The target is a DNA-binding transcriptional regulator of the ArsR family.

Target sequence: MPTRAKDSAADQLFGALANPTRRDILDLLLDGERSAGEIAARFAMSRPSVSEHLRALRDAGLVAERAAGRQVFYALVPEPWTELRDWLAPHERFWRERMRRLRATLDALPDDQEPGAEPHDHSADDHSPADQSSHDPETDRT

Starting binder: SLTEEELEELLKEKPDYEKFSPEFIGELIEKIKESGSEEEKKKAKKIIKELLKEGEEFFEFLKRFVKKRLS

Computed backbone of the complex, before any changes:
């Protein structure tokens, strides 16, 4: 839990970032300013839907808007990213390890109905499909 | 006991940043250990697995995006 962020600001910041569509919008803005129309076209979304996402991002302090005639353009704000980096730096190793432990604990709970279960399709559908491809025995520090 | 409905209700009550915290997810796992039929545990386990996946994706986005934005 981020201890440095204010309660309301932290809720808005992480709430805005918790939505994958809004994360995709932020990725688009890495390449420069975009209008709401450009964002809507890129993601095949209605203008009202895009405007709601952009409002959430602006209210969280992640993007700034600039009016230019009839258009409004959105760009990444620089300040929150430095604070996020500083917050992430001491937690990066602990967060990954803690999440790994939680996953291991969860996976160890019985859910296969092995003792009283009749044959169900579990033997071919174990835990390999999603997690086989993302081993990281080599560190990913770059 | 932690049913699917109770789990969804708890998730609605938490702010998004708290839902992905290891502390909150750890509490959910402890609750499902203590409770319920095996069927309810299975449903809750699936939901918590998705929450863990979402949290990992969120954390990996932050690490990647912030590094890229500031580099």
């Amino acid at each position: 839990m981020p201890t440095r962020a204010k309660d309301s600001a932290a809720d808005q910041l992480f709430g805005a970032l918790a939505n994958p569509t809004r994360r995709d919008i932020l990725d688009l803005l890495l390449d420069g300013e975009r209008s709401a129309g450009e964002i809507a076209a890129r993601f095949a979304m209605s203008r009202p839907s895009v405007s709601e996402h952009l409002r959430a991002l602006r209210d969280a302090g992640l993007v700034a808007e600039r009016a230019a005639g009839r258009q409004v353009f959105y760009a990444l704000v620089p300040e929150p990213w430095t604070e996020l980096r500083d917050w992430l730096a001491p937690h990066e190793r602990f967060w990954r390890e803690r999440m790994r432990r939680l996953r291991a604990t969860l996976d160890a709970l019985p859910d296969d109905q092995e003792p009283g279960a009749e044959p169900h399709d579990h033997s071919a559908d174990d835990h390999s499909p999603a997690d086989q491809s993302s081993h990281d025995p080599e560190t990913d520090r770059t | 006991s932690l049913t699917e409905e109770e789990l969804e209700e708890l998730l609605k009550e938490k702010p998004d940043y708290e839902k992905f915290s290891p502390e909150f997810i750890g509490e959910l796992i402890e609750k499902i250990k203590e409770s319920g039929s095996e069927e309810e545990k299975k449903k809750a386990k699936k939901i918590i697995k998705e929450l863990l996946k979402e949290g990992e994706e969120f954390f990996e986005f932050l690490k990647r995006f912030v590094k890229k934005r500031l580099s």

All structures and binding effects described here are predicted by computation, and none is measured in a laboratory.

## Round 1

Is the starting binder predicted to bind better or worse after P22→W/K49→F?

Much worse, and the variant cannot be placed reliably on the target. In the starting design, which remains the current lead, P22 rests against target W95, R98 and M99, while K49 touches target L106 and forms a salt bridge with D107. Phenylalanine cannot make that bridge, and tryptophan may be too bulky, but neither explanation can be checked without a dependable structure.

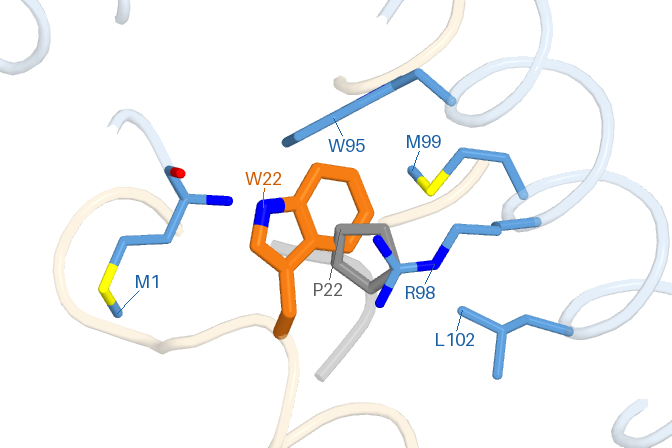
P22→W, overlaid on the earlier pose near target W95, R98 and M99, with the old side chain gray, the new one orange and target residues blue. Only one of the repeated predictions is pictured each time, with dashes for its possible hydrogen bonds; the description keeps to bonds found in a majority of the models.

## Round 2

Should L52→D/L62→S/L70→T be considered a predicted gain-of-binding variant?

No, it loses binding, and the binder shifts on the target. All three leucines lie in binder helix 4. D52 forms a salt bridge with target R103 but gives up L102, S62 loses target L17, and T70 loses target T82 and R85. The new charge pair probably cannot repay so much lost packing.

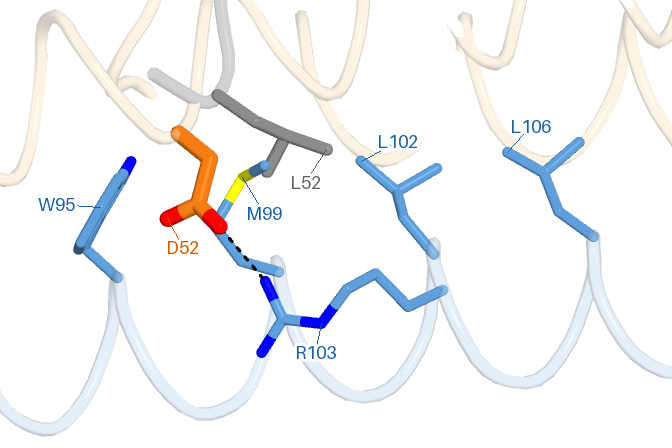
L52→D beside target M99, L102 and R103.

## Round 3

Does E23→Y/F65→L/R69→Y reduce the binder's predicted affinity?

Yes, sharply. Y23 trades a salt bridge with target R98 for contact with F94. Near the end of helix 4, L65 keeps target L30 and W81 but no longer reaches L26 or L76. Y69 retains the arginine's partners and adds target P78, so the lost bridge and smaller side chain at 65 are the more visible costs.

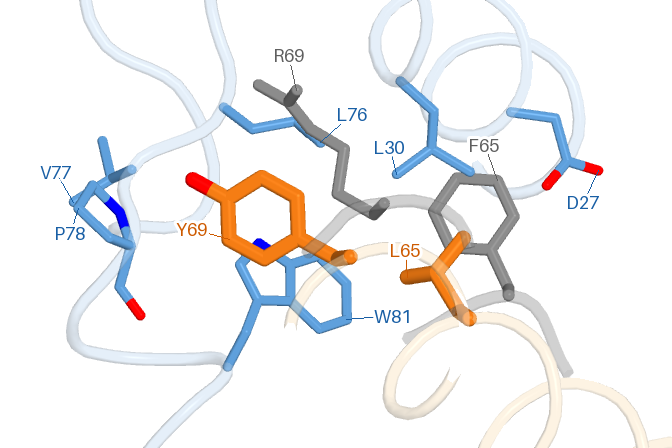
R69→Y and F65→L near target L30, L76, P78 and W81, with the old binder overlaid on the new pose.

## Round 4

Is K42→R/K63→M expected to bind more tightly or more loosely than the current lead?

More tightly, and this variant becomes the current lead. Binder K63 paired with target E92 but also sat near the positive R96. Methionine gives up the salt bridge, escapes the repulsion and lies against target L88, E92 and W95, a surface that plausibly suits its nonpolar chain. R42 reaches target Q113, where lysine had no lasting partner, so either replacement may contribute.

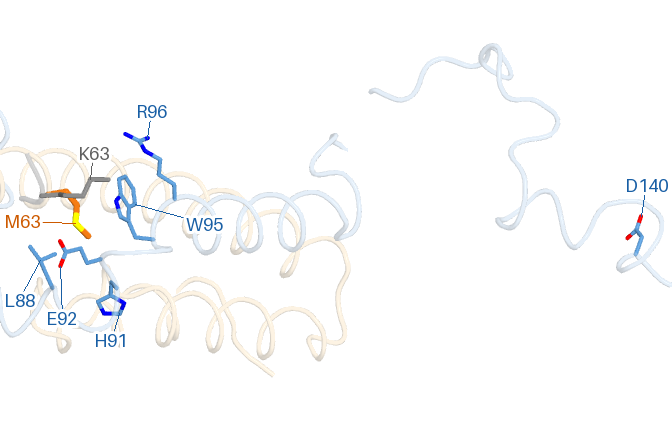
K63→M among target L88, E92, W95 and R96.

## Round 5

Is P22→I/F59→V predicted to be favourable or unfavourable for binding?

Unfavourable. The ring of binder F59 spans target W87, L88, H91, W95 and M99, whereas valine reaches only W95. At the start of helix 3, I22 keeps target R98 and exchanges H91 for M99 and L102. Leaving the largely hydrophobic site around position 59 underfilled seems the likelier cause.

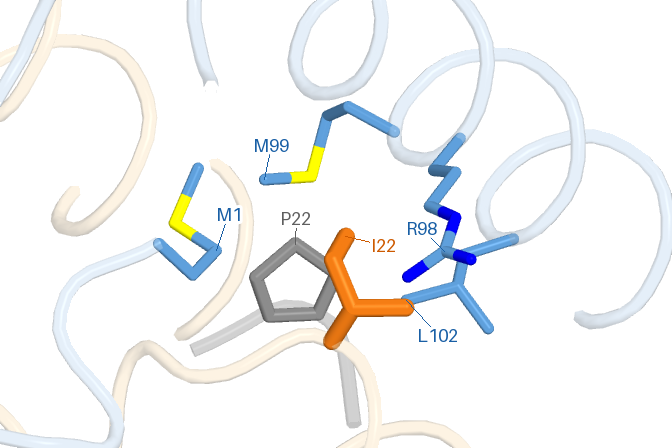
P22→I near target R98, M99 and L102, with the old binder overlaid on the new pose.

## Round 6

Does E23→D/K45→H/F65→L compromise predicted binding?

Yes, binding is compromised. D23 preserves the salt bridge with target R98. H45 hydrogen-bonds to the backbone of target L106 instead of L109 and loses D107. L65 again falls short of target L26 and L76, and loses D27 too. Its recurrence suggests that this site prefers the larger ring, although F65→L is never tested alone.

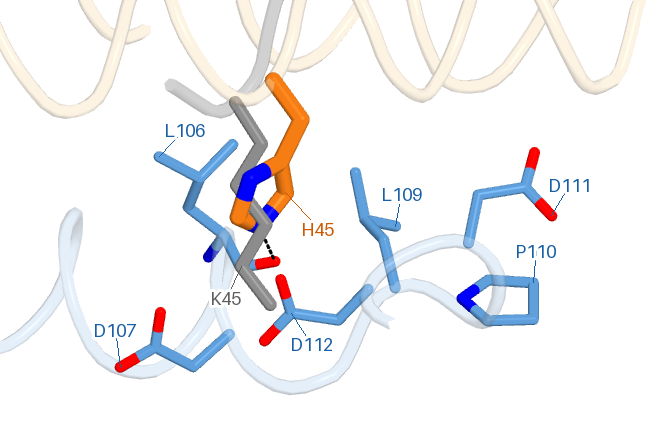
K45→H beside target L106, D107 and L109.

## Round 7

Would the binder be expected to bind better or worse after E56→D/E57→D?

Neither, it should be similar, and the current lead stays. Shortening binder E56 removes its salt bridge with target R103 and moves its contact from M99 to W95. Position 57 only grazes target R23 with either acid. The bridge to R103 appears dispensable.

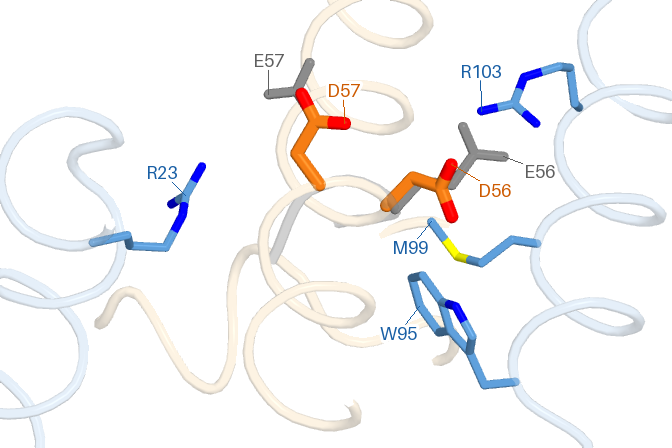
E56→D and E57→D with target R23, W95, M99 and R103.

## Round 8

Do the predictions make Y17→L/I25→V/L52→H a gain-of-binding variant?

No, it loses binding. In binder helix 2, L17 keeps target F14 and W87 but lets go of A10. V25 still meets target L102. H52 gains a hydrogen bond to the backbone of target M99 yet loses L102, as aspartate did. A polar group may be a poor exchange for leucine here, though the other replacements could share the cost.

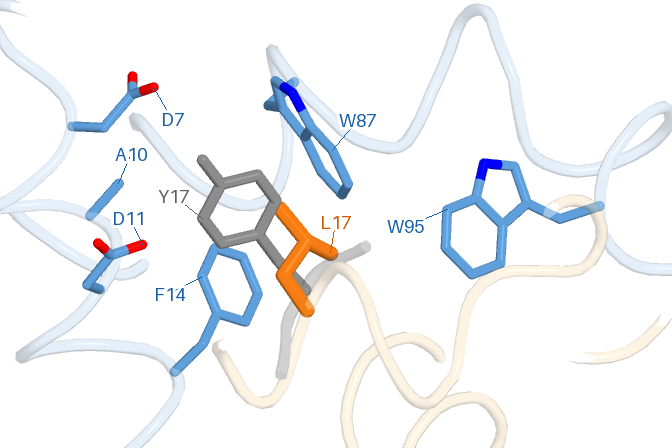
Y17→L near target A10, F14 and W87.

## Round 9

Does R42→S/E56→Q/R69→K lower the computed affinity?

No, affinity seems steady, and the current lead is kept. S42 loses target Q113 and only brushes D111 and D112. Q56 gives up the bridge to target R103, again with no evident penalty. K69 keeps target L76 and W81 and adds P78, suggesting that either long, basic side chain can lie along this patch.

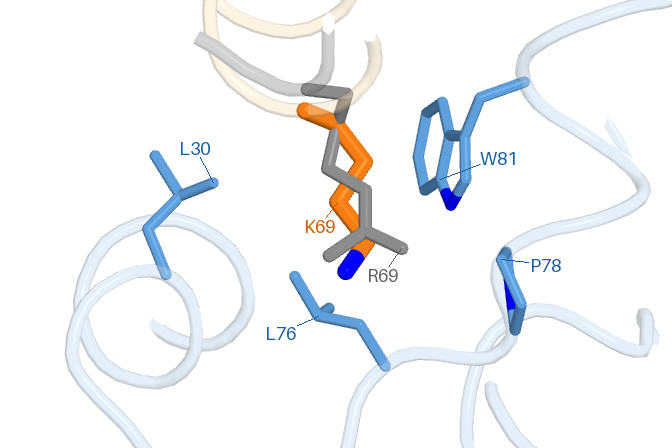
R69→K beside target L76, P78 and W81.

## Round 10

Is G26→M/R42→L modelled to bind more tightly or more loosely than the current lead?

More loosely. In helix 3, M26 settles against target L102 and T105, where glycine was hardly in contact. L42 loses target Q113 and finds no stable partner. Since serine also lost Q113 with little effect, the contacts do not readily explain the decline.

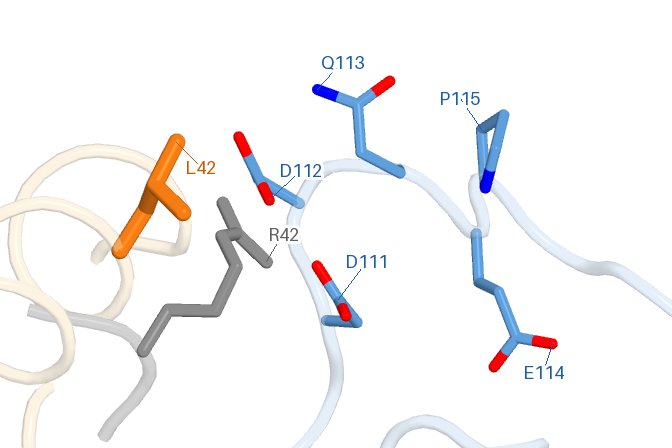
R42→L near target D111, D112 and Q113.

## Round 11

Is R42→G/L62→E expected to be favourable or unfavourable for binding?

Strongly unfavourable. Binder E62 occupies the leucine's place against target L84 and L88, putting a charge among hydrophobic side chains, which is probably costly. Nearby, binder F59 loses target W87 and M99. G42 has no lasting target contact, and its flexibility may also loosen helix 4.

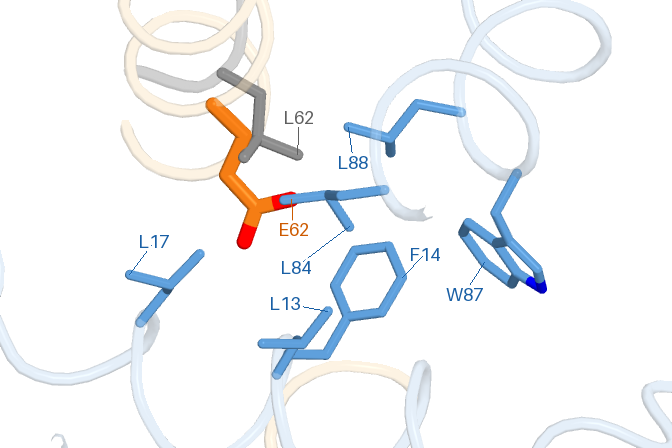
L62→E among target L17, L84, W87 and L88.

## Round 12

Is predicted binding compromised by T3→S/K14→T/S21→P?

No, it is strengthened, and this variant becomes the current lead. All three positions lie in binder loops, and none had a steady partner. Positions 3 and 14 still have none, but P21 now rests against the rings of target W87 and H91. Proline suits aromatic faces and may stiffen the approach to helix 3, making it the likeliest contributor, though it is not isolated.

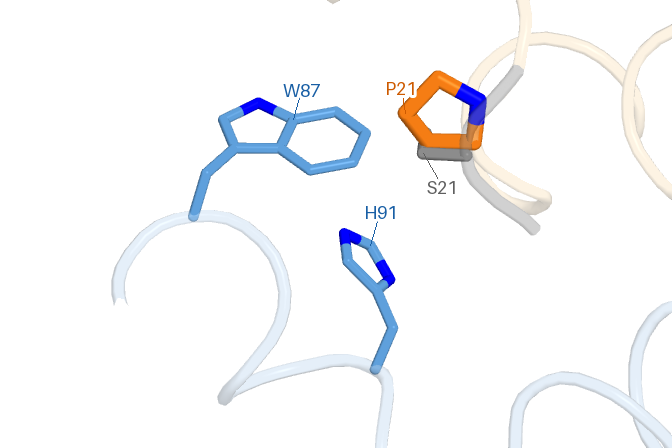
S21→P beside target W87 and H91.

## Round 13

Should the binder be predicted to bind better or worse after E18→Y/F58→L/V66→P?

Much worse. Binder L58 keeps target F14 and L17 but loses A18 and W87. P66 retains target R85 while losing L84 and L88, and proline within helix 4 is likely to disrupt its backbone hydrogen bonds. Position 18 has no regular partner before or after.

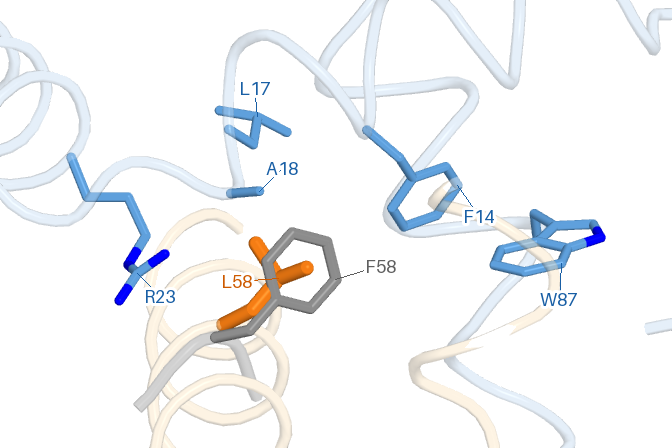
F58→L near target F14, L17, A18 and W87.

## Round 14

Should F20→L/L52→V/F59→S count as a predicted gain-of-binding variant?

No, it loses heavily, and no trustworthy bound arrangement emerges. In the current lead, F20 touches target A18, L52 meets target M99, L102 and R103, and F59 fills the site around target W87 and W95. Shrinking all three plausibly removes too much hydrophobic surface, but the new contacts are unknown.

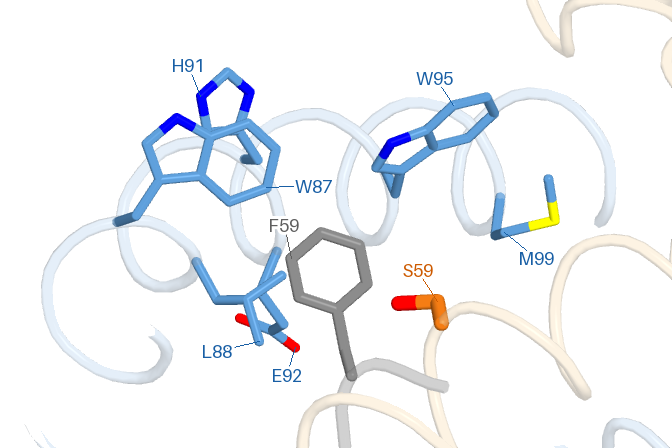
F59→S with target W87, L88, H91, W95 and M99.

## Round 15

Does K45→V/V66→A reduce the modelled affinity?

Yes, affinity seems to decrease. Binder K45 hydrogen-bonds to the backbone of target D107 and L109, where a target helix ends and exposed carbonyls would welcome a positive group. Valine touches L109 and D111 but cannot make those side-chain bonds. A66 loses target L84 and L88, as proline did, so both replacements give something up.

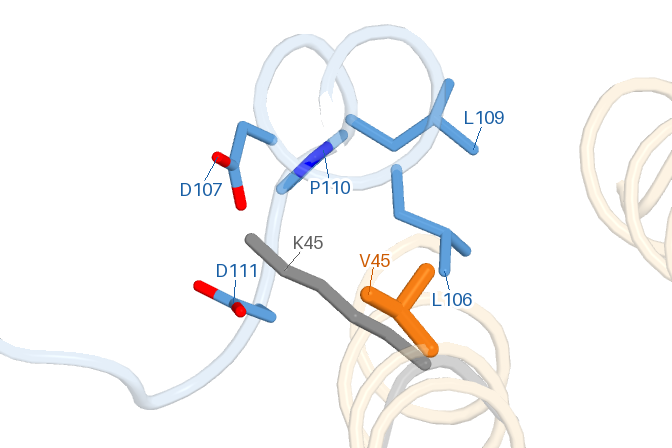
K45→V beside target L106, D107, L109 and D111.

## Round 16

Is I25→V/R42→N/M63→A predicted to bind more tightly or more loosely than the current lead?

More loosely. V25 keeps target L102 but loses M99. R42, which meets target D111 and D112 in the current lead, gives way to an asparagine that just skims D111. A63 scarcely reaches the surface that methionine covers across target L88, H91, E92 and W95. Side-chain length probably matters at 63, although all three replacements thin the interface.

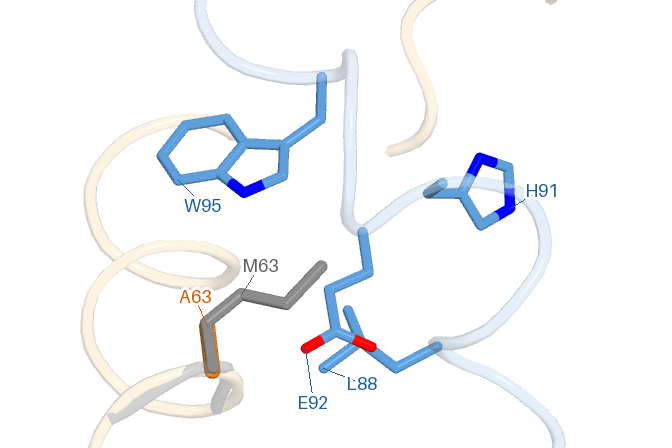
M63→A near target L88, H91, E92 and W95.

## Round 17

Is Y17→F/E23→Q favourable or unfavourable for predicted binding?

Unfavourable. Without the hydroxyl, binder F17 keeps target F14 but exchanges A10 and W87 for D11. Neutral Q23 loses the salt bridge and only grazes target R98. Both replacements are conservative, yet each removes an interaction that could account for the decline.

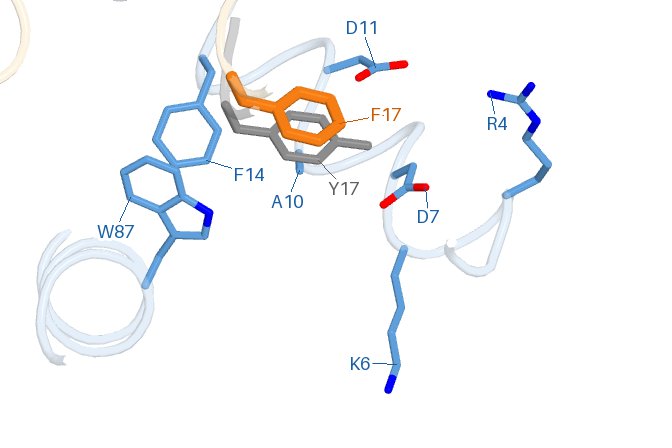
Y17→F among target A10, D11, F14 and W87.

## Round 18

Is P21→H/K49→Y/E60→M expected to compromise binding?

Yes, it weakens it. H21 leaves target W87 and H91 for P2. Y49 stays against target L106 but turns the salt bridge with D107 into a hydrogen bond. M60 loses target W95 and the bridge to R96. The loss of charge pairing and of the proline's ring contacts may both contribute.

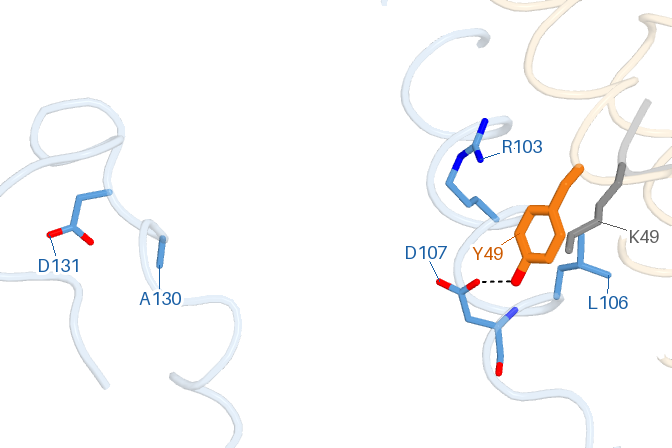
K49→Y beside target R103, L106 and D107.

## Round 19

Would predicted binding be better or worse after D16→M/L52→E?

Worse, apparently. Binder M16 touches target F14 and A18, just as aspartate does. E52 forms a salt bridge with target R103 but abandons M99 and L102. As with aspartate at 52, pairing with the arginine seems not to make up for lost hydrophobic contact.

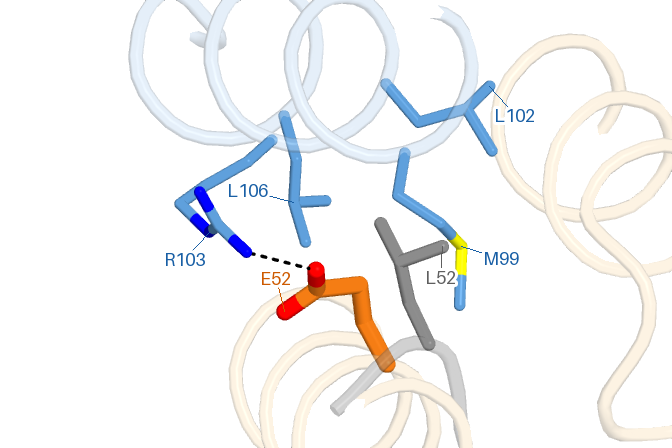
L52→E beside target M99, L102 and R103.

## What the target favors

The best design overall is the lead from round 12. It carries T3→S/K14→T/S21→P/K42→R/K63→M, has a confidently modelled interface and is predicted to bind far better than the starting binder.

Final binder: SLSEEELEELLKETPDYEKFPPEFIGELIEKIKESGSEEEKRKAKKIIKELLKEGEEFFEFLMRFVKKRLS

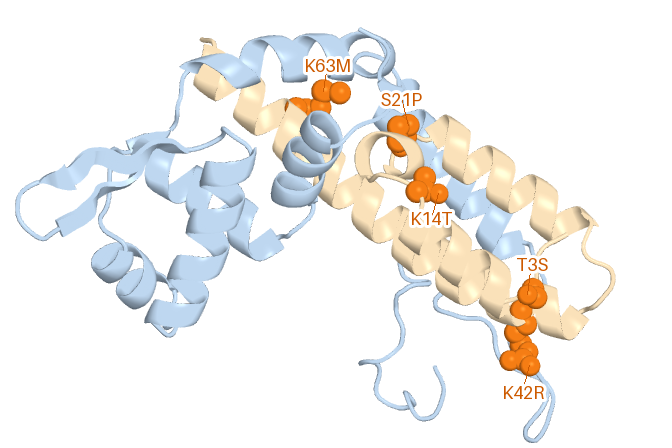
The final complex, with the target pale blue, the binder pale orange and side chains that differ from the start as orange spheres.

Because replacements come in groups, each position's preference is an inference. The predictions favor a broad hydrophobic face on binder helix 4: aromatic rings at F58, F59 and F65, leucine at L52 and L62, and nonpolar bulk at M63 and V66. These cover target F14, L17, L26, W81, W87, L88, W95, M99 and L102. Binder Y17, P21 and I25 extend that coverage.

Around this face, the predictions favor keeping binder K45 against the target backbone at D107 and L109, and the pairs of binder E23, K49 and E60 with target R98, D107 and R96, respectively. Binder position 56 tolerates aspartate or glutamine, 57 aspartate and 69 lysine. The changes to avoid are shrinking the aromatic anchors, putting charged or polar groups at 52 or 62, and placing proline within helix 4.